# A nanobody interface with a DUF6950 protein

The target is a DUF6950 domain-containing protein from Methylocella silvestris: MTLEDYLRAAAARPFRWGECDCCLFVADWIKAVHGFDVANGWRGAYSDERGARRALVMSGGLVRLMSLRMQAHGLAPTDTPRPGDIGVVEATAGATAAIRGGRGWICKTPEGIGASPFRVIGAWSI

The starting nanobody, numbered sequentially along its chain: EVQLVESGGGLVQAGGSLRLSCVASGITENSFTIAWYRQPPGNERDWVATIFDDFDISADSVKGRFTVSRDNAKNTLYLQMNSLEPEDTATYYCWDDGNKIWGQGTLVTVSS

Structure prediction before any mutation:
């Protein structure tokens, strides 16, 4: 599956916490590429923003959680992310999981999918 | 402040074509992603097409019939709509994701 094909499917899908949200948007892309689920155990574990934020706090924050999950699945960090790689970026509302696009980082929000030149906090090759 | 103004809507017979324009004024560097949405009468707003800096994507229901394009010199996003069907009847909205702003919309009515 190409990044373009994935983004088309993701853009058509409604945003729902615990089913298709900013973090699961990235996990679903990794699953489309590699066939394994880095979000196993998290799907359906929360149903709103408050639940998602509490779960992230209990896990030590998004960056730490992502690092542990990437390491557990053998996905290497990178200083030079390429289109299709993934990361944690500093979005307007805080640290957010994202997919690297051509010139920016692609995020899913309740309003849809968009790219912005957010500052990268950490990135991984996939 | 960023403002989006859609135009080009109107009444058209099935099988016809229209081109919608979305003119952005006060555009900032954050306008990397601009999209078209539509809201059919009595229904929720549906995604139609999105243009990213490098490529574009469109919903399966309009793929092959609608083409999105951008003229950066004019700060304008276009939606070329061909082979229009009555089911395409909707108010079409432009969305600037980076600035989190909607246009006011332009009505397209496709008669059978």
């Amino acid at each position: 599956m190409t990044l373009e094909d994935y983004l088309r499917a993701a853009a058509a899908r409604p945003f729902r916490w615990g089913e298709c949200d900013c973090c699961l948007f990235v996990a679903d892309w990794i699953k489309a590429v590699h066939g394994f689920d880095v979000a196993n155990g998290w799907r359906g574990a929360y149903s709103d923003e408050r639940g998602a934020r509490r779960a992230l706090v209990m896990s030590g924050g998004l960056v730490r959680l992502m690092s542990l999950r990437m390491q557990a699945h053998g996905l290497a960090p990178t200083d030079t992310p390429r289109p299709g790689d993934i990361g944690v970026v500093e979005a307007t509302a805080g640290a957010t999981a994202a997919i690297r696009g051509g010139r920016g980082w692609i995020c899913k929000t309740p309003e849809g999918i968009g790219a912005s030149p957010f500052r990268v906090i950490g990135a991984w090759s996939i | 402040e960023v403002q989006l103004v859609e135009s080009g809507g109107g009444l058209v017979q099935a099988g016809g074509s229209l081109r919608l324009s979305c003119v952005a004024s006060g555009i900032t560097e954050n306008s990397f992603t601009i999209a078209w949405y539509r809201q059919p009468p009595g229904n929720e707003r549906d995604w139609v097409a999105t243009i990213f800096d490098d490529f574009d994507i469109s919903a399966d229901s309009v793929k092959g019939r609608f083409t999105v394009s951008r003229d950066n010199a004019k700060n304008t996003l276009y939606l070329q709509m061909n082979s229009l069907e009555p089911e395409d009847t909707a108010t079409y909205y432009c969305w600037d994701d980076g600035n989190k702003i909607w246009g006011q919309g332009t009505l397209v009515t496709v008669s059978s």

All structures and outcomes here come from computed predictions of the interface, not from measurements.

## CDR1 and CDR2

Against the starting design, F32L/D53E is predicted to make a better binder. In CDR1, F32 touches only the target's R103, whereas L32 also lies against A115, S116 and P117. In CDR2, the longer E53 keeps the salt bridge to target R103 and adds a hydrogen bond to its backbone. Either edit could be responsible, and both are carried into the working design.

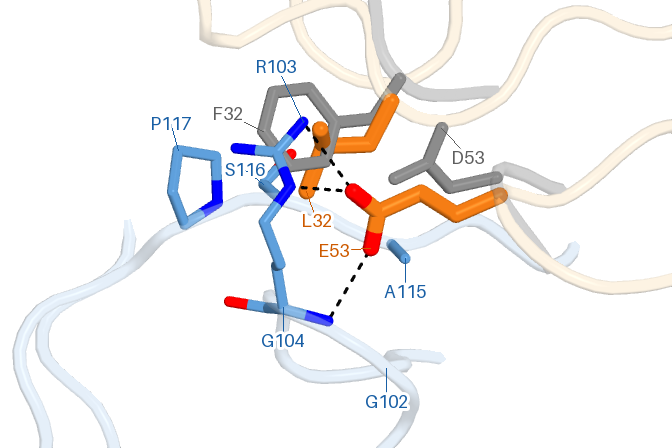
F32L/D53E near target R103 and A115 to P117, with old side chains gray, new ones orange and target residues blue. Only one of the repeated predictions is pictured each time, with dashes for its possible hydrogen bonds; some don't hold up in repeat predictions, and the text doesn't count them.

Predicted binding with F55Y worsens sharply. The CDR2 phenylalanine rests on E4 and L7 of a target helix, but tyrosine finds no lasting contact. Binder E53 also trades its salt bridge for hydrogen bonds to the backbone of target G102 and G104. The helix may favor a wholly nonpolar ring here.

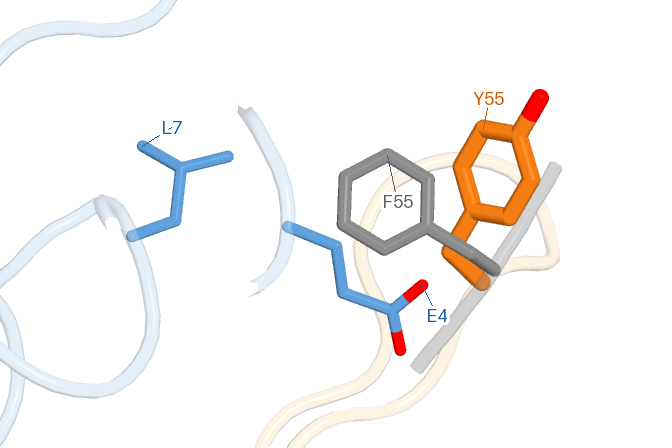
F55Y with target E4 and L7.

The T50V variant, also in CDR2, has lower predicted affinity than the working design. Threonine and valine both only graze target I113, so the direct contact explains little. Elsewhere, the binder gains contacts with target L7, G101 and G102, but loses the E53 salt bridge and the contact of its D97 with target G114.

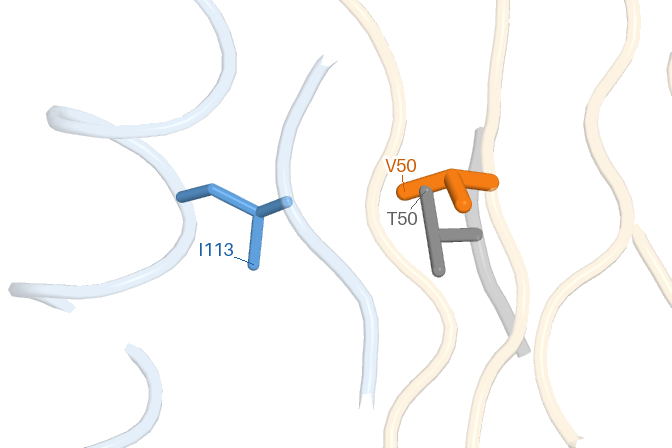
T50V with target I113.

As for T50R, the binder is expected to bind much worse. Threonine's light touch on target I113 gives way to a complex that cannot be modelled reliably. A long, charged side chain may not fit here, though that is only an inference.

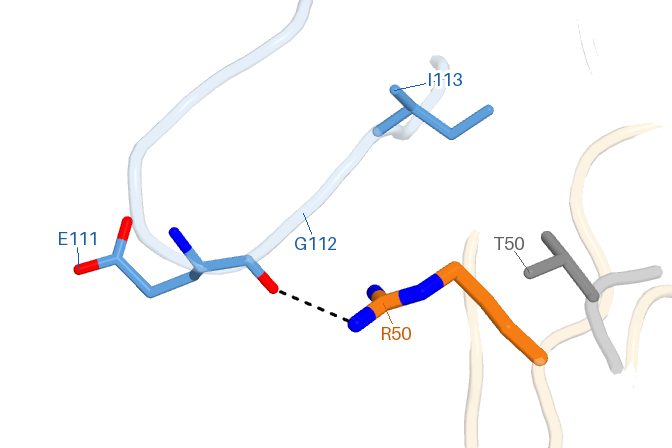
T50R with target E111, G112 and I113.

## Along the target's G112 to S116 strand

Carrying D97Q, the modelled complex appears less stable than the working design's. In CDR3, D97 lies against target G114. Glutamine keeps that contact, reaches I113, and hydrogen-bonds to T109 and the G112 backbone. These gains do not explain the result, although burying a polar group can cost more in lost hydration than its new bonds repay.

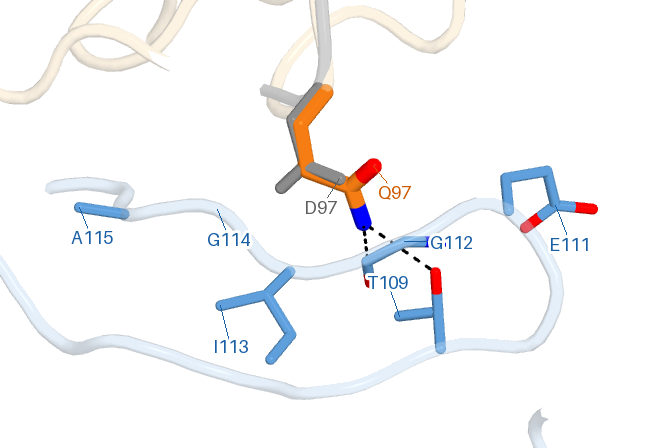
D97Q with target T109 and G112 to G114.

If the binder takes on G98P, its engagement with the target is predicted to weaken. This CDR3 glycine just brushes target S116, and proline brushes A115 as well. With so little changing in contact, proline's restriction of the loop backbone is a plausible cause.

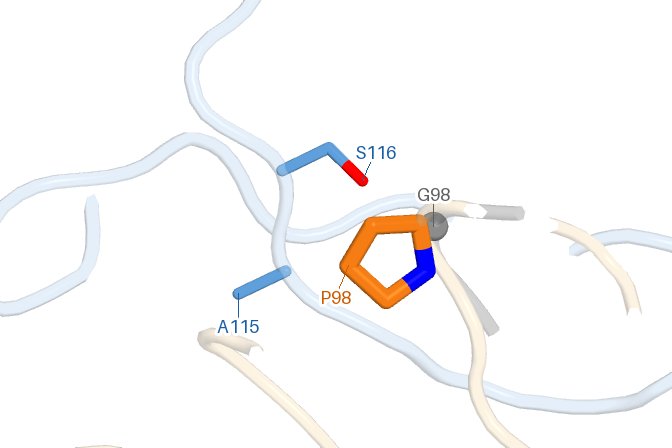
G98P with target A115 and S116.

Against the working design, T33Q is predicted to leave a far poorer binder. In CDR1, T33 sits on target G114 and hydrogen-bonds to the A115 backbone. Glutamine touches both residues, but bonds to the I113 backbone instead. It is probably too long for a position so close to the strand.

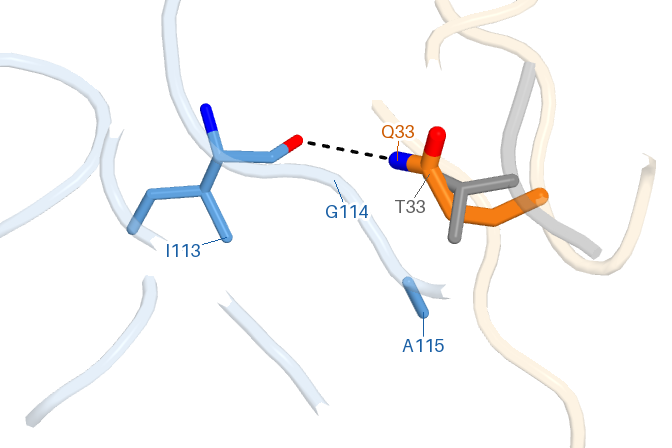
T33Q with target I113, G114 and A115.

Computed binding with T33D also worsens greatly. Aspartate keeps threonine's contact with target G114 and its bond to the A115 backbone, and adds packing on A115. The bond alone is therefore not enough, and a negative charge is likely costly beside these uncharged residues.

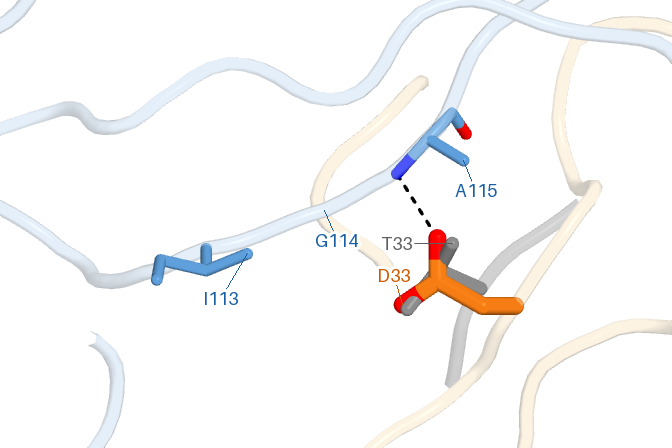
T33D with target I113, G114 and A115.

## The margins of the interface

The S58A variant roughly matches the working design in predicted affinity. Serine and alanine at this CDR2 position both have only slight contact with target R8, so the hydroxyl seems dispensable. The working design keeps serine.

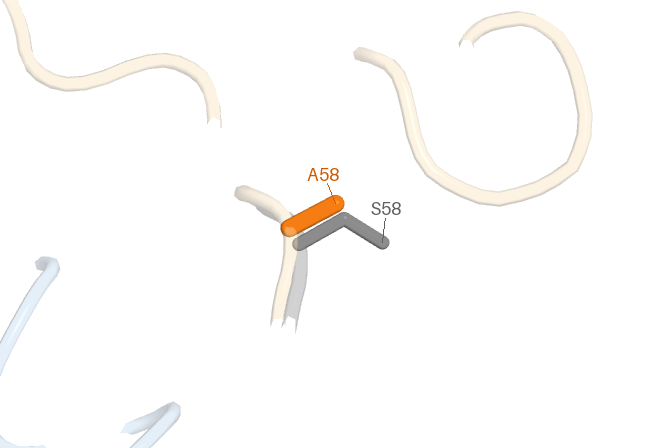
S58A, with no target residue close enough to draw.

As for D56N, the binder is expected to bind about as well as before, and the edit is not kept. Both CDR2 side chains merely skim target E4, which may be why removing a like charge brings no benefit. Meanwhile, binder E53 exchanges its salt bridge for packing and a backbone hydrogen bond at target G102.

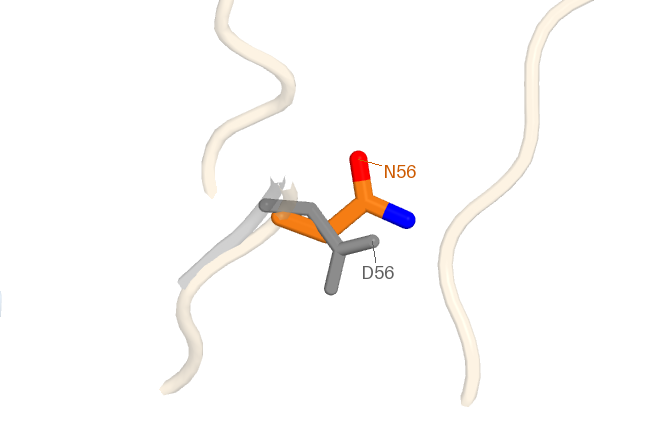
D56N, with no target residue near enough to show.

Carrying K100Q, the complex is predicted to be less stable. The CDR3 lysine grazes target T109, and glutamine grazes E111 instead. Such faint contacts offer no clear explanation.

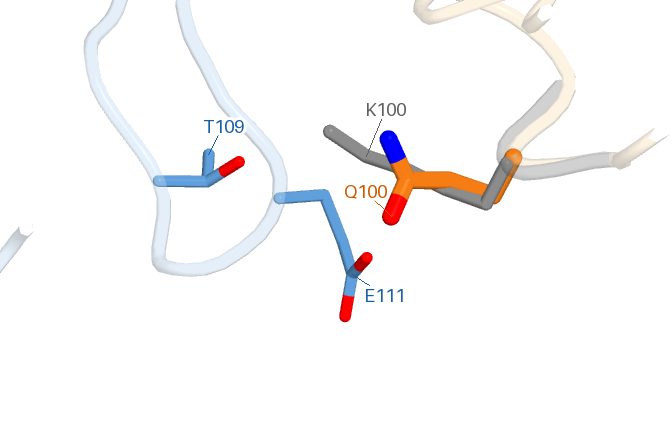
K100Q with target T109 and E111.

## CDR1 and CDR2 at the helix and strands

If the binder takes on N30F/F55R, its engagement will likely be severely impaired, according to the prediction. Beforehand, N30 in CDR1 lies against target P117, and F55 covers target E4 and L7. Afterwards, no reliable binding arrangement emerges. Losing the ring would fit the F55Y result, but the two edits cannot be separated.

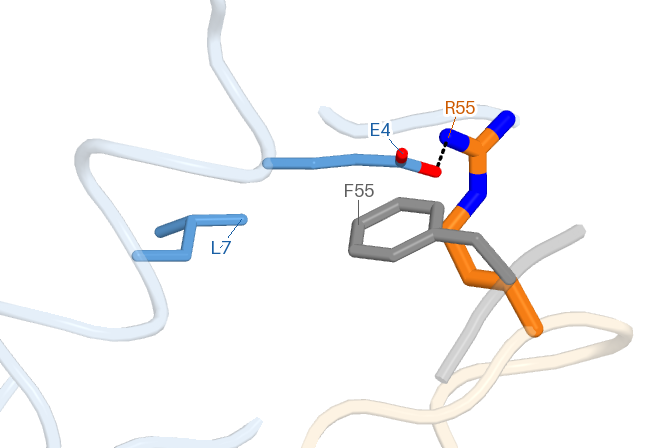
F55R with target E4 and L7.

Compared with the working design, L32F/F52Y is predicted to give a much poorer binder. L32 spans target R103 and A115 to P117, while F52 in CDR2 meets target I106 and G114. The variant cannot be placed with confidence. Undoing the leucine or bringing a hydroxyl onto a nonpolar patch could each contribute.

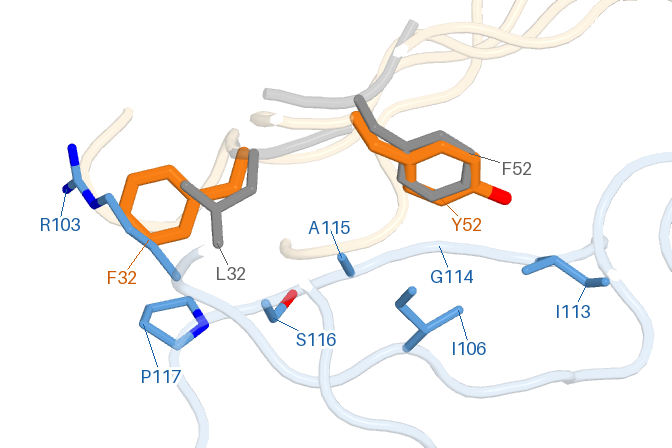
L32F/F52Y with target R103, I106 and I113 to P117.

Predicted binding with T33S improves. Serine keeps the bond to the target's A115 backbone and packs on A115 rather than G114. Two backbone bonds appear nearby, from binder N30 to target S116 and from binder L32 to target A115. Removing a methyl group probably lets CDR1 settle against the strand, consistent with the poor results for larger or charged replacements. S33 joins the working design.

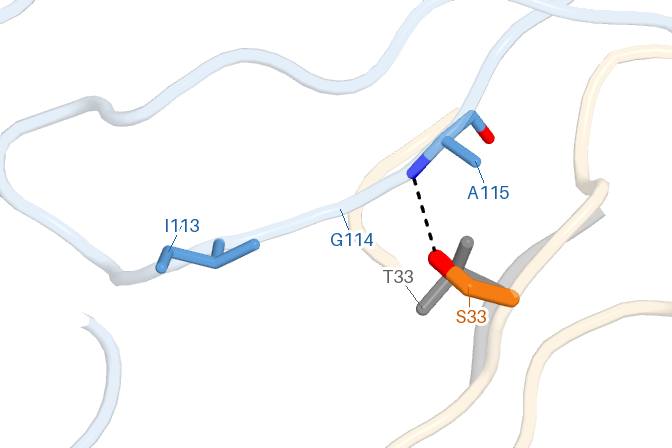
T33S with target I113, G114 and A115.

## CDR3 beside the target's T109

The K100F variant shows decreased predicted affinity relative to the working design. Lysine lightly touches target T109 and E111, whereas phenylalanine presses on E111, and binder N30 loses its bond to target S116. That loss may matter, and a nonpolar ring is a poor partner for glutamate.

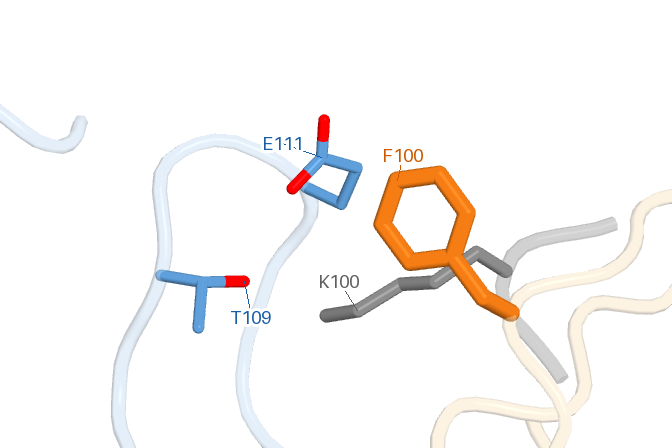
K100F with target T109 and E111.

As for D97F, the binder is predicted to bind better. Where aspartate meets only target G114, phenylalanine spreads across T109, G114, A115, S116 and F118. Binder S33 and F52 also gain contact with target G114. Because glycine has no side chain, it can leave a flat surface for a ring to cover, and this would explain why phenylalanine helps where polar glutamine does not. F97 is carried forward.

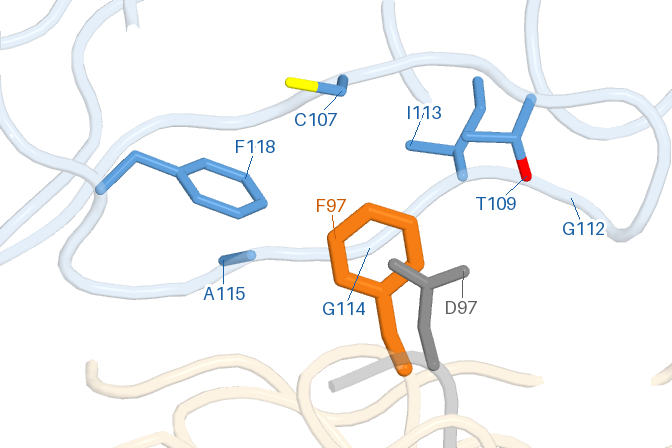
D97F with target T109, G114, A115 and F118.

Carrying K100Q on this updated background, the modelled complex appears about as stable as the working design's. Again, a faint contact with target T109 becomes a faint one with E111. The earlier penalty is absent, so the edit's effect may depend on the rest of the binder. K100 stays.

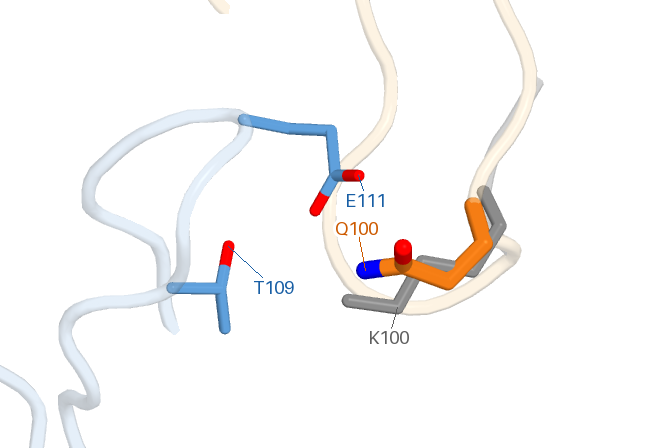
K100Q with target T109 and E111.

## The whole interface

The best design overall carries F32L/T33S/D53E/D97F. It is predicted to bind far better than the starting design, with a confidently modelled interface.

Its sequence: EVQLVESGGGLVQAGGSLRLSCVASGITENSLSIAWYRQPPGNERDWVATIFEDFDISADSVKGRFTVSRDNAKNTLYLQMNSLEPEDTATYYCWDFGNKIWGQGTLVTVSS

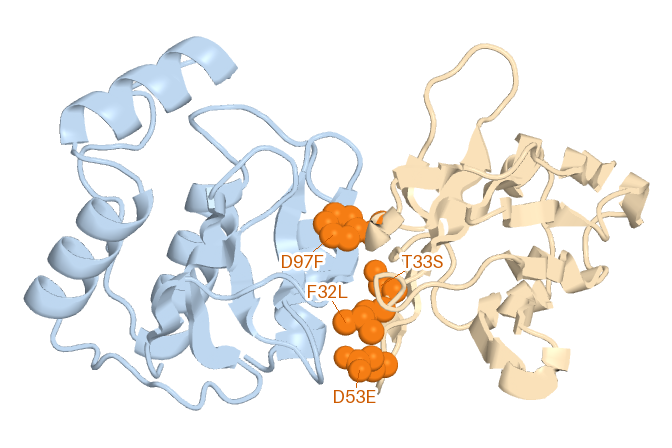
The final complex, with the target pale blue, the binder pale orange and side chains that differ from the start as orange spheres.

The predictions favor a binder that fits closely along the target's G114 to F118 stretch. That calls for a small, neutral hydrogen-bonding side chain at binder position 33, with serine the best tried, and a nonpolar ring at 97. They also favor L32 and E53 beside target R103, though these were only introduced together. Binder F52 adds nonpolar cover over target I106, G114 and A115.

On the target's helix, the predictions favor phenylalanine at binder position 55, alongside I57 and the framework's W47. At target E111, the binder's Y37 bonds to the backbone and its W95 supplies packing. The last four of these binder residues were never varied, so their importance is inferred from contacts alone.

The predictions disfavor length or negative charge at binder position 33, valine or arginine at 50, tyrosine at 55, glutamine at 97, proline at 98 and phenylalanine at 100. Positions 56 and 58 tolerate the mild edits tried. Overall, the computed gains come with snug packing and bonds to the target's backbone, while extra polar contacts alone are no guarantee of improvement.